# Fitting a minibinder to an acidic face of a MarR regulator

A protein surface that mixes carboxylates with aromatic rings makes two demands at once. The acids are comfortable in water and need polar partners if they are to be covered, while the rings offer room for close nonpolar contact. That is the problem facing a 63-residue minibinder against our target, a DNA-binding MarR family transcriptional regulator from the Terrabacteria group.

Target sequence: MAYENTIENRREIIEMIKDLSNYFTNIRDELCEPYGLSSIQAVIILDVYHHPEARRVTDICKRLHKSTNTISPLINRLVEKGYLKKKVSKEDARSTHVFLTDKTKEMASNILVDVSDYTWPFFDSVNDEEFNKVYEALKLLLEVTSEWNI

Starting binder: QKGDPSVEDIRKNTDRFKKTGQISKLNKKMKIARYTALVKRKDASPELVEAARALLAVLRAIR

Co-folded model of the target and the binder:
Amino acid sequence: MAYENTIENRREIIEMIKDLSNYFTNIRDELCEPYGLSSIQAVIILDVYHHPEARRVTDICKRLHKSTNTISPLINRLVEKGYLKKKVSKEDARSTHVFLTDKTKEMASNILVDVSDYTWPFFDSVNDEEFNKVYEALKLLLEVTSEWNI
Amino acid sequence: QKGDPSVEDIRKNTDRFKKTGQISKLNKKMKIARYTALVKRKDASPELVEAARALLAVLRAIR
């Protein structure tokens, strides 16, 4: 069965993305709560974890779709608590790079294992063909939206 | 198996939960369900089953 590219079906896709985002955000928040992290602080840590090269604050803001005014105070708090390190670039003083401390790398690794265990039932409920359909659909959406995300 | 956790990750979590003695009720429930299913599989290696059993013992001891 094929769905036509109508305004109604576009709205339904957007709503499905919102519902799934809420679902996975709730899982992450549940698994990060023992560490005393706010939802956005956990997102920042995991973003830096997944980009193991030195990350500029501006790059983090772009990926998270947040302003520097929102992100910088959160990064500073995480540095103060020993979760992150900052280093200002000598070539561009506006370019501050963010790194995980060793303890935070370990914490991020543990959270990702917990996410895998927590989500096991629904990934185990789909066969390889169903999994591939989901993966291809999400990959297409990421490719299409990245072309229009200046 | 494709979706299986590594033996190293299982052992690392066993050590983590031995040290902390803390896990949320829902996280504990989901891990017990996954690793109970894992130890029952005929195709799981003896090393994987042994690691999973050790983790289950630690999780079940947490209130």
């Amino acid at each position: 069965m094929a769905y036509e590219n109508t305004i109604e079906n576009r709205r339904e896709i957007i709503e499905m993305i919102k519902d799934l985002s809420n679902y996975f955000t709730n899982i992450r928040d549940e698994l990060c709560e023992p560490y005393g992290l706010s939802s956005i602080q956990a997102v920042i840590i995991l973003d830096v974890y997944h980009h193991p090269e030195a990350r500029r604050v501006t790059d983090i803001c772009k990926r998270l779709h947040k302003s520097t005014n929102t992100i910088s105070p959160l990064i500073n708090r995480l540095v103060e608590k020993g979760y992150l390190k900052k280093k200002v670039s000598k070539e561009d003083a506006r370019s501050t790079h963010v790194f995980l401390t060793d303890k935070t790398k370990e914490m991020a690794s543990n959270i990702l294992v917990d996410v895998s265990d927590y989500t096991w039932p629904f990934f185990d409920s789909v066969n390889d063909e169903e999994f591939n359909k989901v993966y291809e659909a999400l990959k297409l959406l990421l490719e299409v939206t990245s072309e229009w995300n200046i | 198996q494709k979706g299986d956790p590594s033996v190293e990750d299982i052992r690392k979590n066993t050590d983590r939960f031995k040290k902390t003695g803390q896990i949320s009720k829902l996280n504990k429930k989901m891990k017990i369900a996954r690793y109970t299913a894992l130890v029952k599989r005929k195709d799981a290696s003896p090393e994987l089953v042994e690691a999973a059993r050790a983790l289950l013992a630690v999780l079940r001891a947490i209130r």

All structures and binding effects here are computed predictions, not experimental measurements. Each mutant is compared with the parent sequence, meaning the best design up to that point.

## Around target Asp114 and Asp117

The first mutant, p.Phe17His in binder helix 1, is predicted to weaken binding. Phe17 only grazes target Asp114, and the mutant cannot be placed reliably on the target, so the contacts leave the loss unexplained.

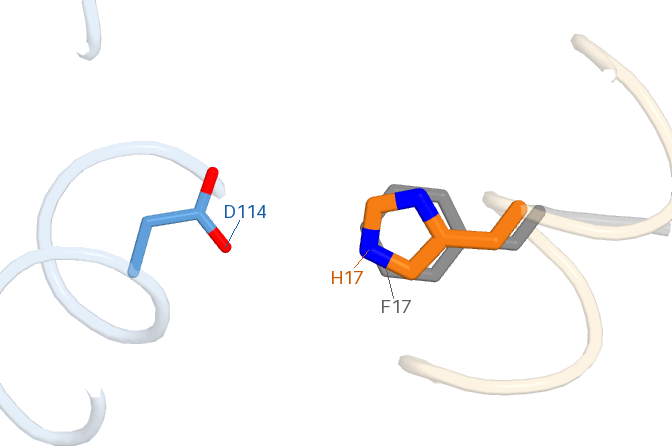
The p.Phe17His swap beside target Asp114, with the old side chain gray, the new one orange and the target blue. Dashes in these pictures mark polar contacts in a single prediction; the discussion ignores those that don't recur across predictions.

With p.Lys31His in helix 2, predicted affinity falls. Lys31 forms salt bridges to target Asp114 and Asp117. The mutant's pose is uncertain, but a shorter, mostly neutral histidine would probably struggle to serve both acids.

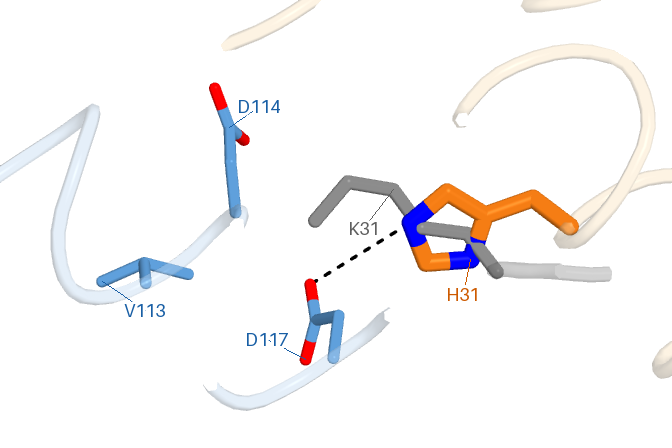
The p.Lys31His swap with target Val113, Asp114 and Asp117.

One helical turn along, p.Tyr35His also lowers predicted affinity. Binder Tyr35 lies against target Asp117 and hydrogen-bonds to it. Histidine may lack the reach to do both, though there is no dependable model to check.

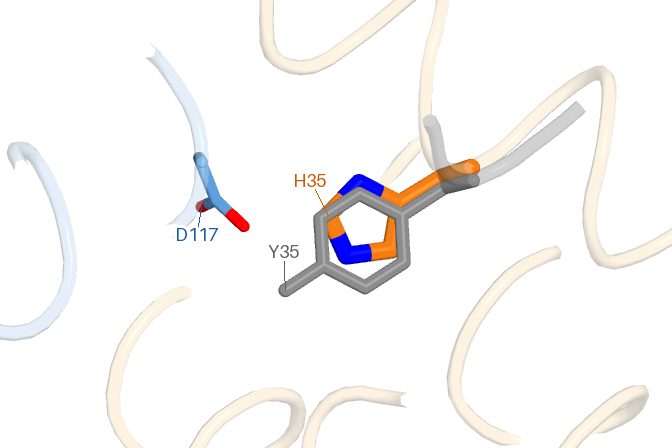
The binder's p.Tyr35His swap next to target Asp117.

Back in helix 1, p.Arg16Ala leaves predicted affinity about level, and the starting design remains the parent sequence. Arg16 hydrogen-bonds to target Tyr35, rests against Asn110 and pairs with Asp114, whereas alanine merely brushes Asn110. Binder Lys12 also loses its bond to target Ser109. Binder Asn13 may compensate, as it gains contacts with target Asn110, Val113 and Asp114.

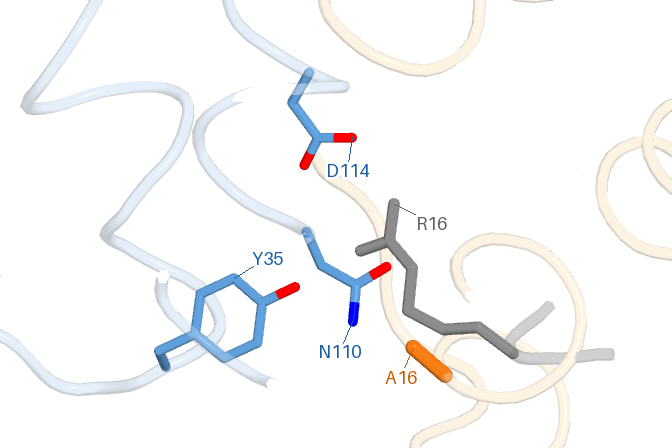
The p.Arg16Ala swap among target Tyr35, Asn110 and Asp114.

## Helix 2 and the connecting loop

Near the start of helix 2, p.Leu26Lys is predicted to strengthen binding. Leucine touches target Tyr118, while lysine lies against target Glu30. No salt bridge appears, but a positive charge plausibly suits this acidic neighborhood. Lys26 joins the parent sequence.

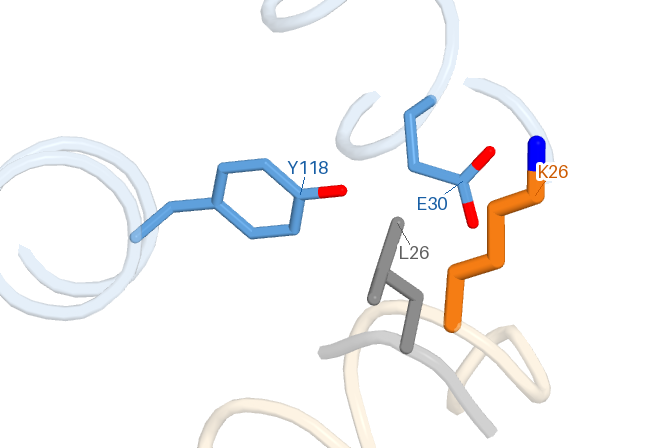
The p.Leu26Lys swap with target Glu30 and Tyr118.

Two loop swaps, p.Pro5Met and p.Ser24Arg, together send predicted affinity sharply down. Pro5 has no lasting target contact, and Ser24 hydrogen-bonds to target Glu30. The mutant has no trustworthy pose, so lost proline rigidity and crowding by arginine both remain possible causes.

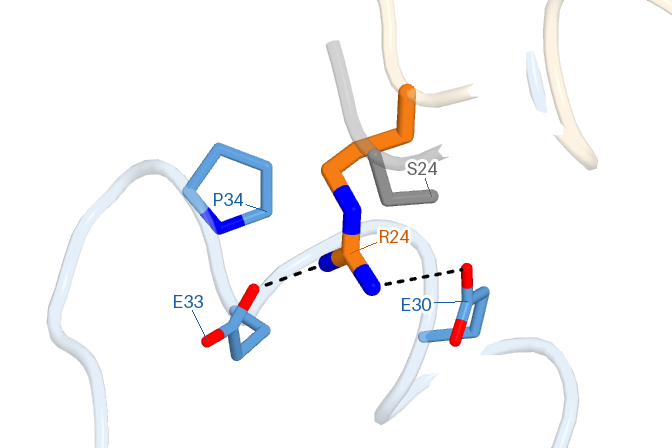
The p.Ser24Arg swap near target Glu30, Glu33 and Pro34.

Combining p.Gln22Ser in the loop with p.Tyr35Ile in helix 2 is predicted to weaken binding greatly. Gln22 only skims target Pro34, while binder Tyr35 gives target Asp117 a hydrogen bond that isoleucine's side chain cannot. That loss could matter, but the mutant's placement is unresolved and neither swap is tested alone.

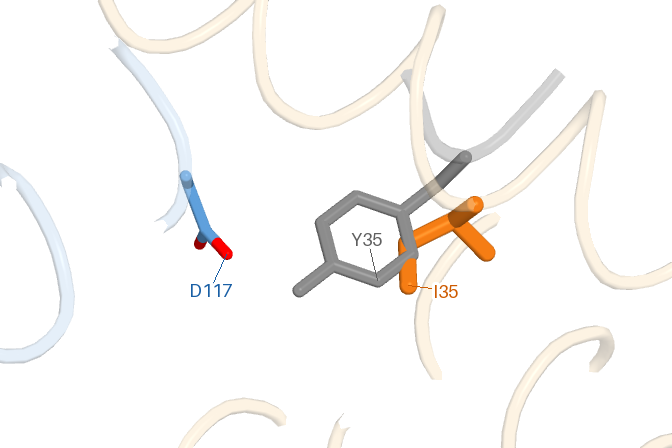
The binder's p.Tyr35Ile swap beside target Asp117.

Predicted affinity falls with p.Arg34Leu in helix 2. In this parent sequence, Arg34 leans on target Trp120. Leucine keeps that contact, and both it and binder Met30 now touch target Asp117. The contacts alone do not explain the decline, though removing a positive charge near an acid may carry a cost.

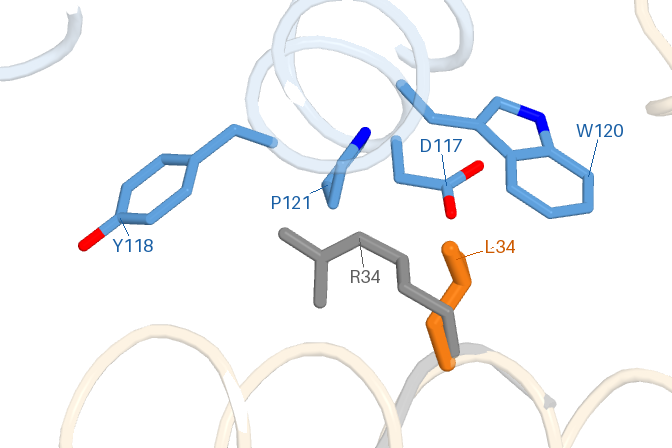
The p.Arg34Leu swap with target Asp117, Tyr118, Trp120 and Pro121.

Pairing p.Asp9Pro in helix 1 with p.Asn27Ala in helix 2 brings a large drop in predicted affinity. Asp9 sits against target Val113, and Asn27 against target Leu31. Proline could distort the helix and alanine could leave a gap, but no reliable structure distinguishes these possibilities.

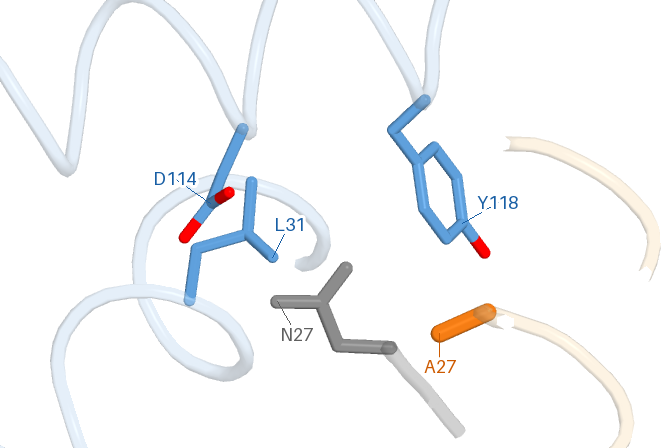
The p.Asn27Ala swap among target Leu31, Asp114 and Tyr118.

The loop swap p.Ser24Leu is predicted to weaken binding, so the parent sequence still carries only p.Leu26Lys. Leucine trades serine's hydrogen bond to target Glu30 for contact with Pro34. Elsewhere, binder Arg16 loses its bond to target Tyr35, and binder Arg34 gains one to target Ser116. Both bulky replacements tried at position 24 are consistent with a preference for something small and polar.

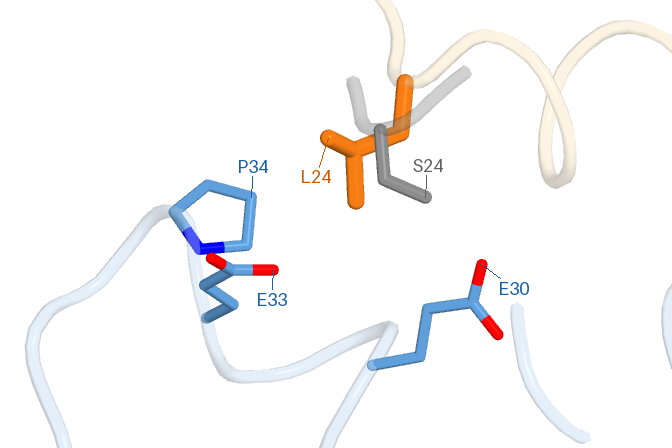
The p.Ser24Leu swap near target Glu30, Glu33 and Pro34.

## Helix 1 opposite target Asn110

With p.Lys12Pro and p.Arg16Phe together in helix 1, predicted affinity rises sharply, and both enter the parent sequence. Position 12 stays peripheral, exchanging a faint touch on target Ser109 for one on Asn110. Phe16 gives up arginine's hydrogen bond and salt bridge, and nestles among target Tyr35, Glu106, Met107 and Asn110. Binder Asn13 now hydrogen-bonds to target Asn110 and Asp114 and touches Val113.

Asn13 also steps in when position 16 is alanine, without a net gain. This suggests that the aromatic ring adds useful packing, although its share cannot be separated from the proline's.

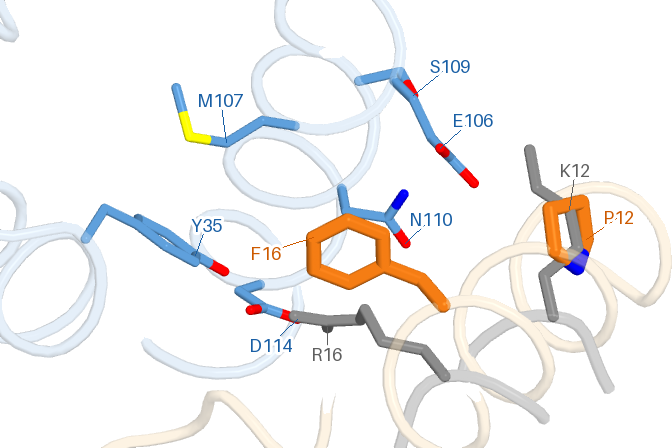
The p.Arg16Phe and p.Lys12Pro swaps with target Tyr35, Glu106, Met107, Ser109, Asn110 and Asp114.

## Around target Trp120

The next mutant combines p.Gly3Arg in the N-terminal loop with p.Arg34Leu and is predicted to strengthen binding. Both swaps are kept. Gly3 has no stable partner, but Arg3 makes a backbone hydrogen bond with target Trp120 and salt bridges to Asp124 and Asp128, while binder Lys2 loses its own bridge to Asp128. Leu34 preserves packing against target Asp117 and Trp120, giving up the salt bridge to Asp117 that Arg34 makes in this parent sequence.

Since p.Arg34Leu alone lowers predicted affinity in an earlier background, Arg3 may be outweighing a cost. It is never tested alone, however, and helix 1 has changed in between.

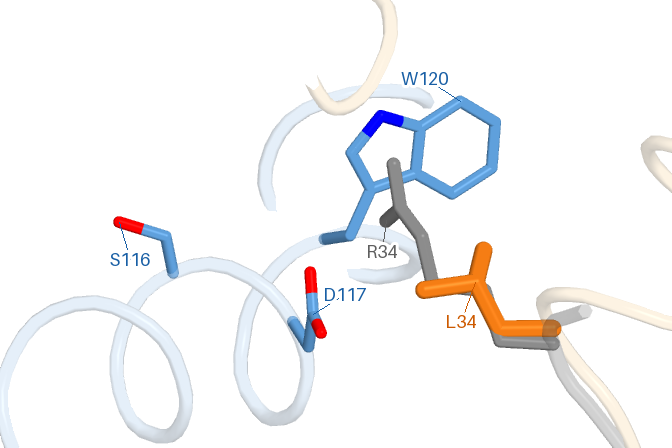
The p.Arg34Leu swap beside target Ser116, Asp117 and Trp120.

## Both helices around target Asp114 and Tyr118

Predicted affinity is essentially unchanged by p.Phe17Tyr in helix 1, and the swap is not retained. Phe17 makes glancing contact with target Tyr35 and Asp114, whereas tyrosine presses against Asp114 and hydrogen-bonds to it. The new bond may only repay the cost of taking both groups out of water.

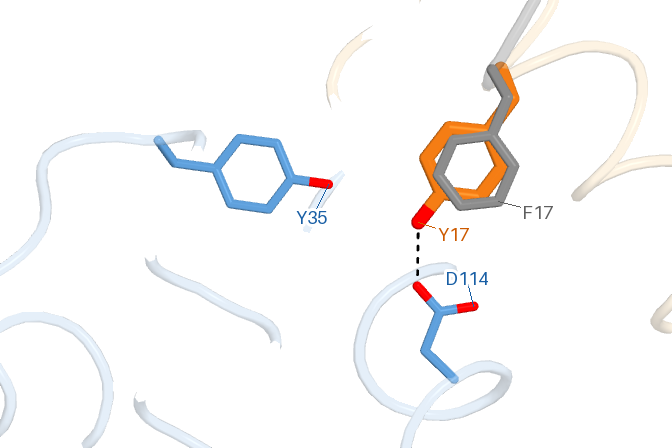
The p.Phe17Tyr swap with target Tyr35 and Asp114.

In helix 2, p.Asn27Val makes predicted affinity fall. Here Asn27 touches target Leu31 and hydrogen-bonds to Asp114. Valine contacts target Glu30, Leu31 and Tyr118 but cannot supply that bond. Binder Met30 gains contact with target Asp117, while binder Gln22 and Ser24 lose interactions with target Pro34. The extra packing apparently fails to cover these losses.

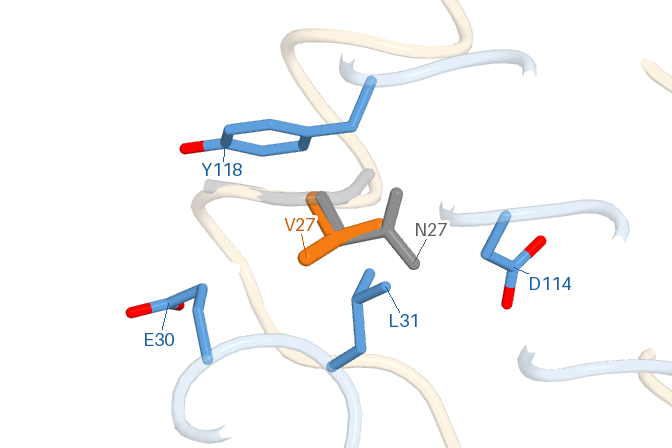
The p.Asn27Val swap among target Glu30, Leu31, Asp114 and Tyr118.

One swap in each helix, p.Phe17Met with p.Met30Lys, is predicted to weaken binding. Position 17 stays marginal, just reaching target Asp114. Met30 spans target Tyr118 and Pro121, but lysine keeps only Tyr118, perhaps because its charged tip suits this patch poorly. Binder Ser24 and Lys31 also lose some packing while Asn27 gains some, so the cause is uncertain.

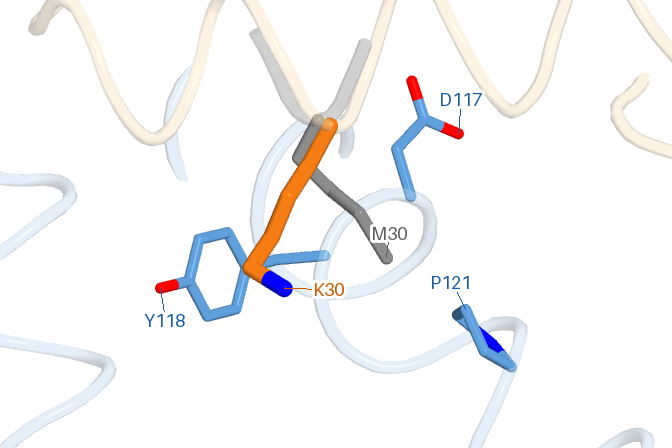
The p.Met30Lys swap with target Asp117, Tyr118 and Pro121.

When helix 1 takes p.Asn13Leu and p.Phe16Arg, predicted affinity falls steeply, and the parent sequence stands. Leu13 still touches target Val113 but loses the hydrogen bonds to Asn110 and Asp114. Arg16 bonds to both of those residues, yet gives up phenylalanine's contacts with target Tyr35, Glu106 and Met107. Binder Asp9, Lys19 and Gln22 lose contacts too. The result fits a division of labor, with Asn13 serving the polar groups and Phe16 covering the neighboring patch.

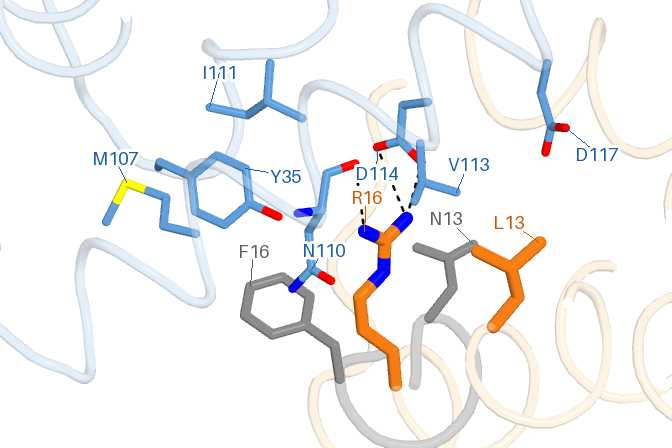
The p.Phe16Arg and p.Asn13Leu swaps with target residues including Tyr35, Met107, Asn110, Val113 and Asp114.

## The whole interface

The best design carries p.Gly3Arg, p.Lys12Pro, p.Arg16Phe, p.Leu26Lys and p.Arg34Leu, and is predicted to bind far more strongly than the starting binder.

Final binder: QKRDPSVEDIRPNTDFFKKTGQISKKNKKMKIALYTALVKRKDASPELVEAARALLAVLRAIR

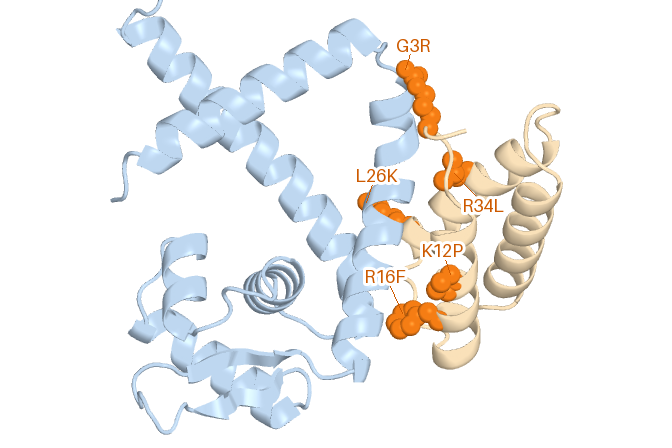
The final complex, with the target pale blue, the binder pale orange and side chains that differ from the start as orange spheres.

The predictions favor positive side chains facing particular target acids: binder Lys31 at Asp114 and Asp117, Lys26 beside Glu30, and probably Arg3 at Asp124 and Asp128. Hydrogen-bonding residues complete the polar network, with binder Asn13 and Asn27 serving target Asp114, Ser24 serving Glu30, and binder Tyr35 serving Asp117.

On evidence from paired swaps, they also favor an aromatic ring at binder position 16, against target Tyr35 and Met107, and a nonpolar chain at position 30, across target Tyr118 and Pro121. Position 34 covers target Trp120 as either arginine or leucine, with no sign that leucine helps by itself.

The predictions disfavor bulk at binder position 24, histidine at 17, 31 or 35, and aliphatic replacements for the hydrogen-bonding residues at 13, 24, 27 and 35, even where those replacements add packing.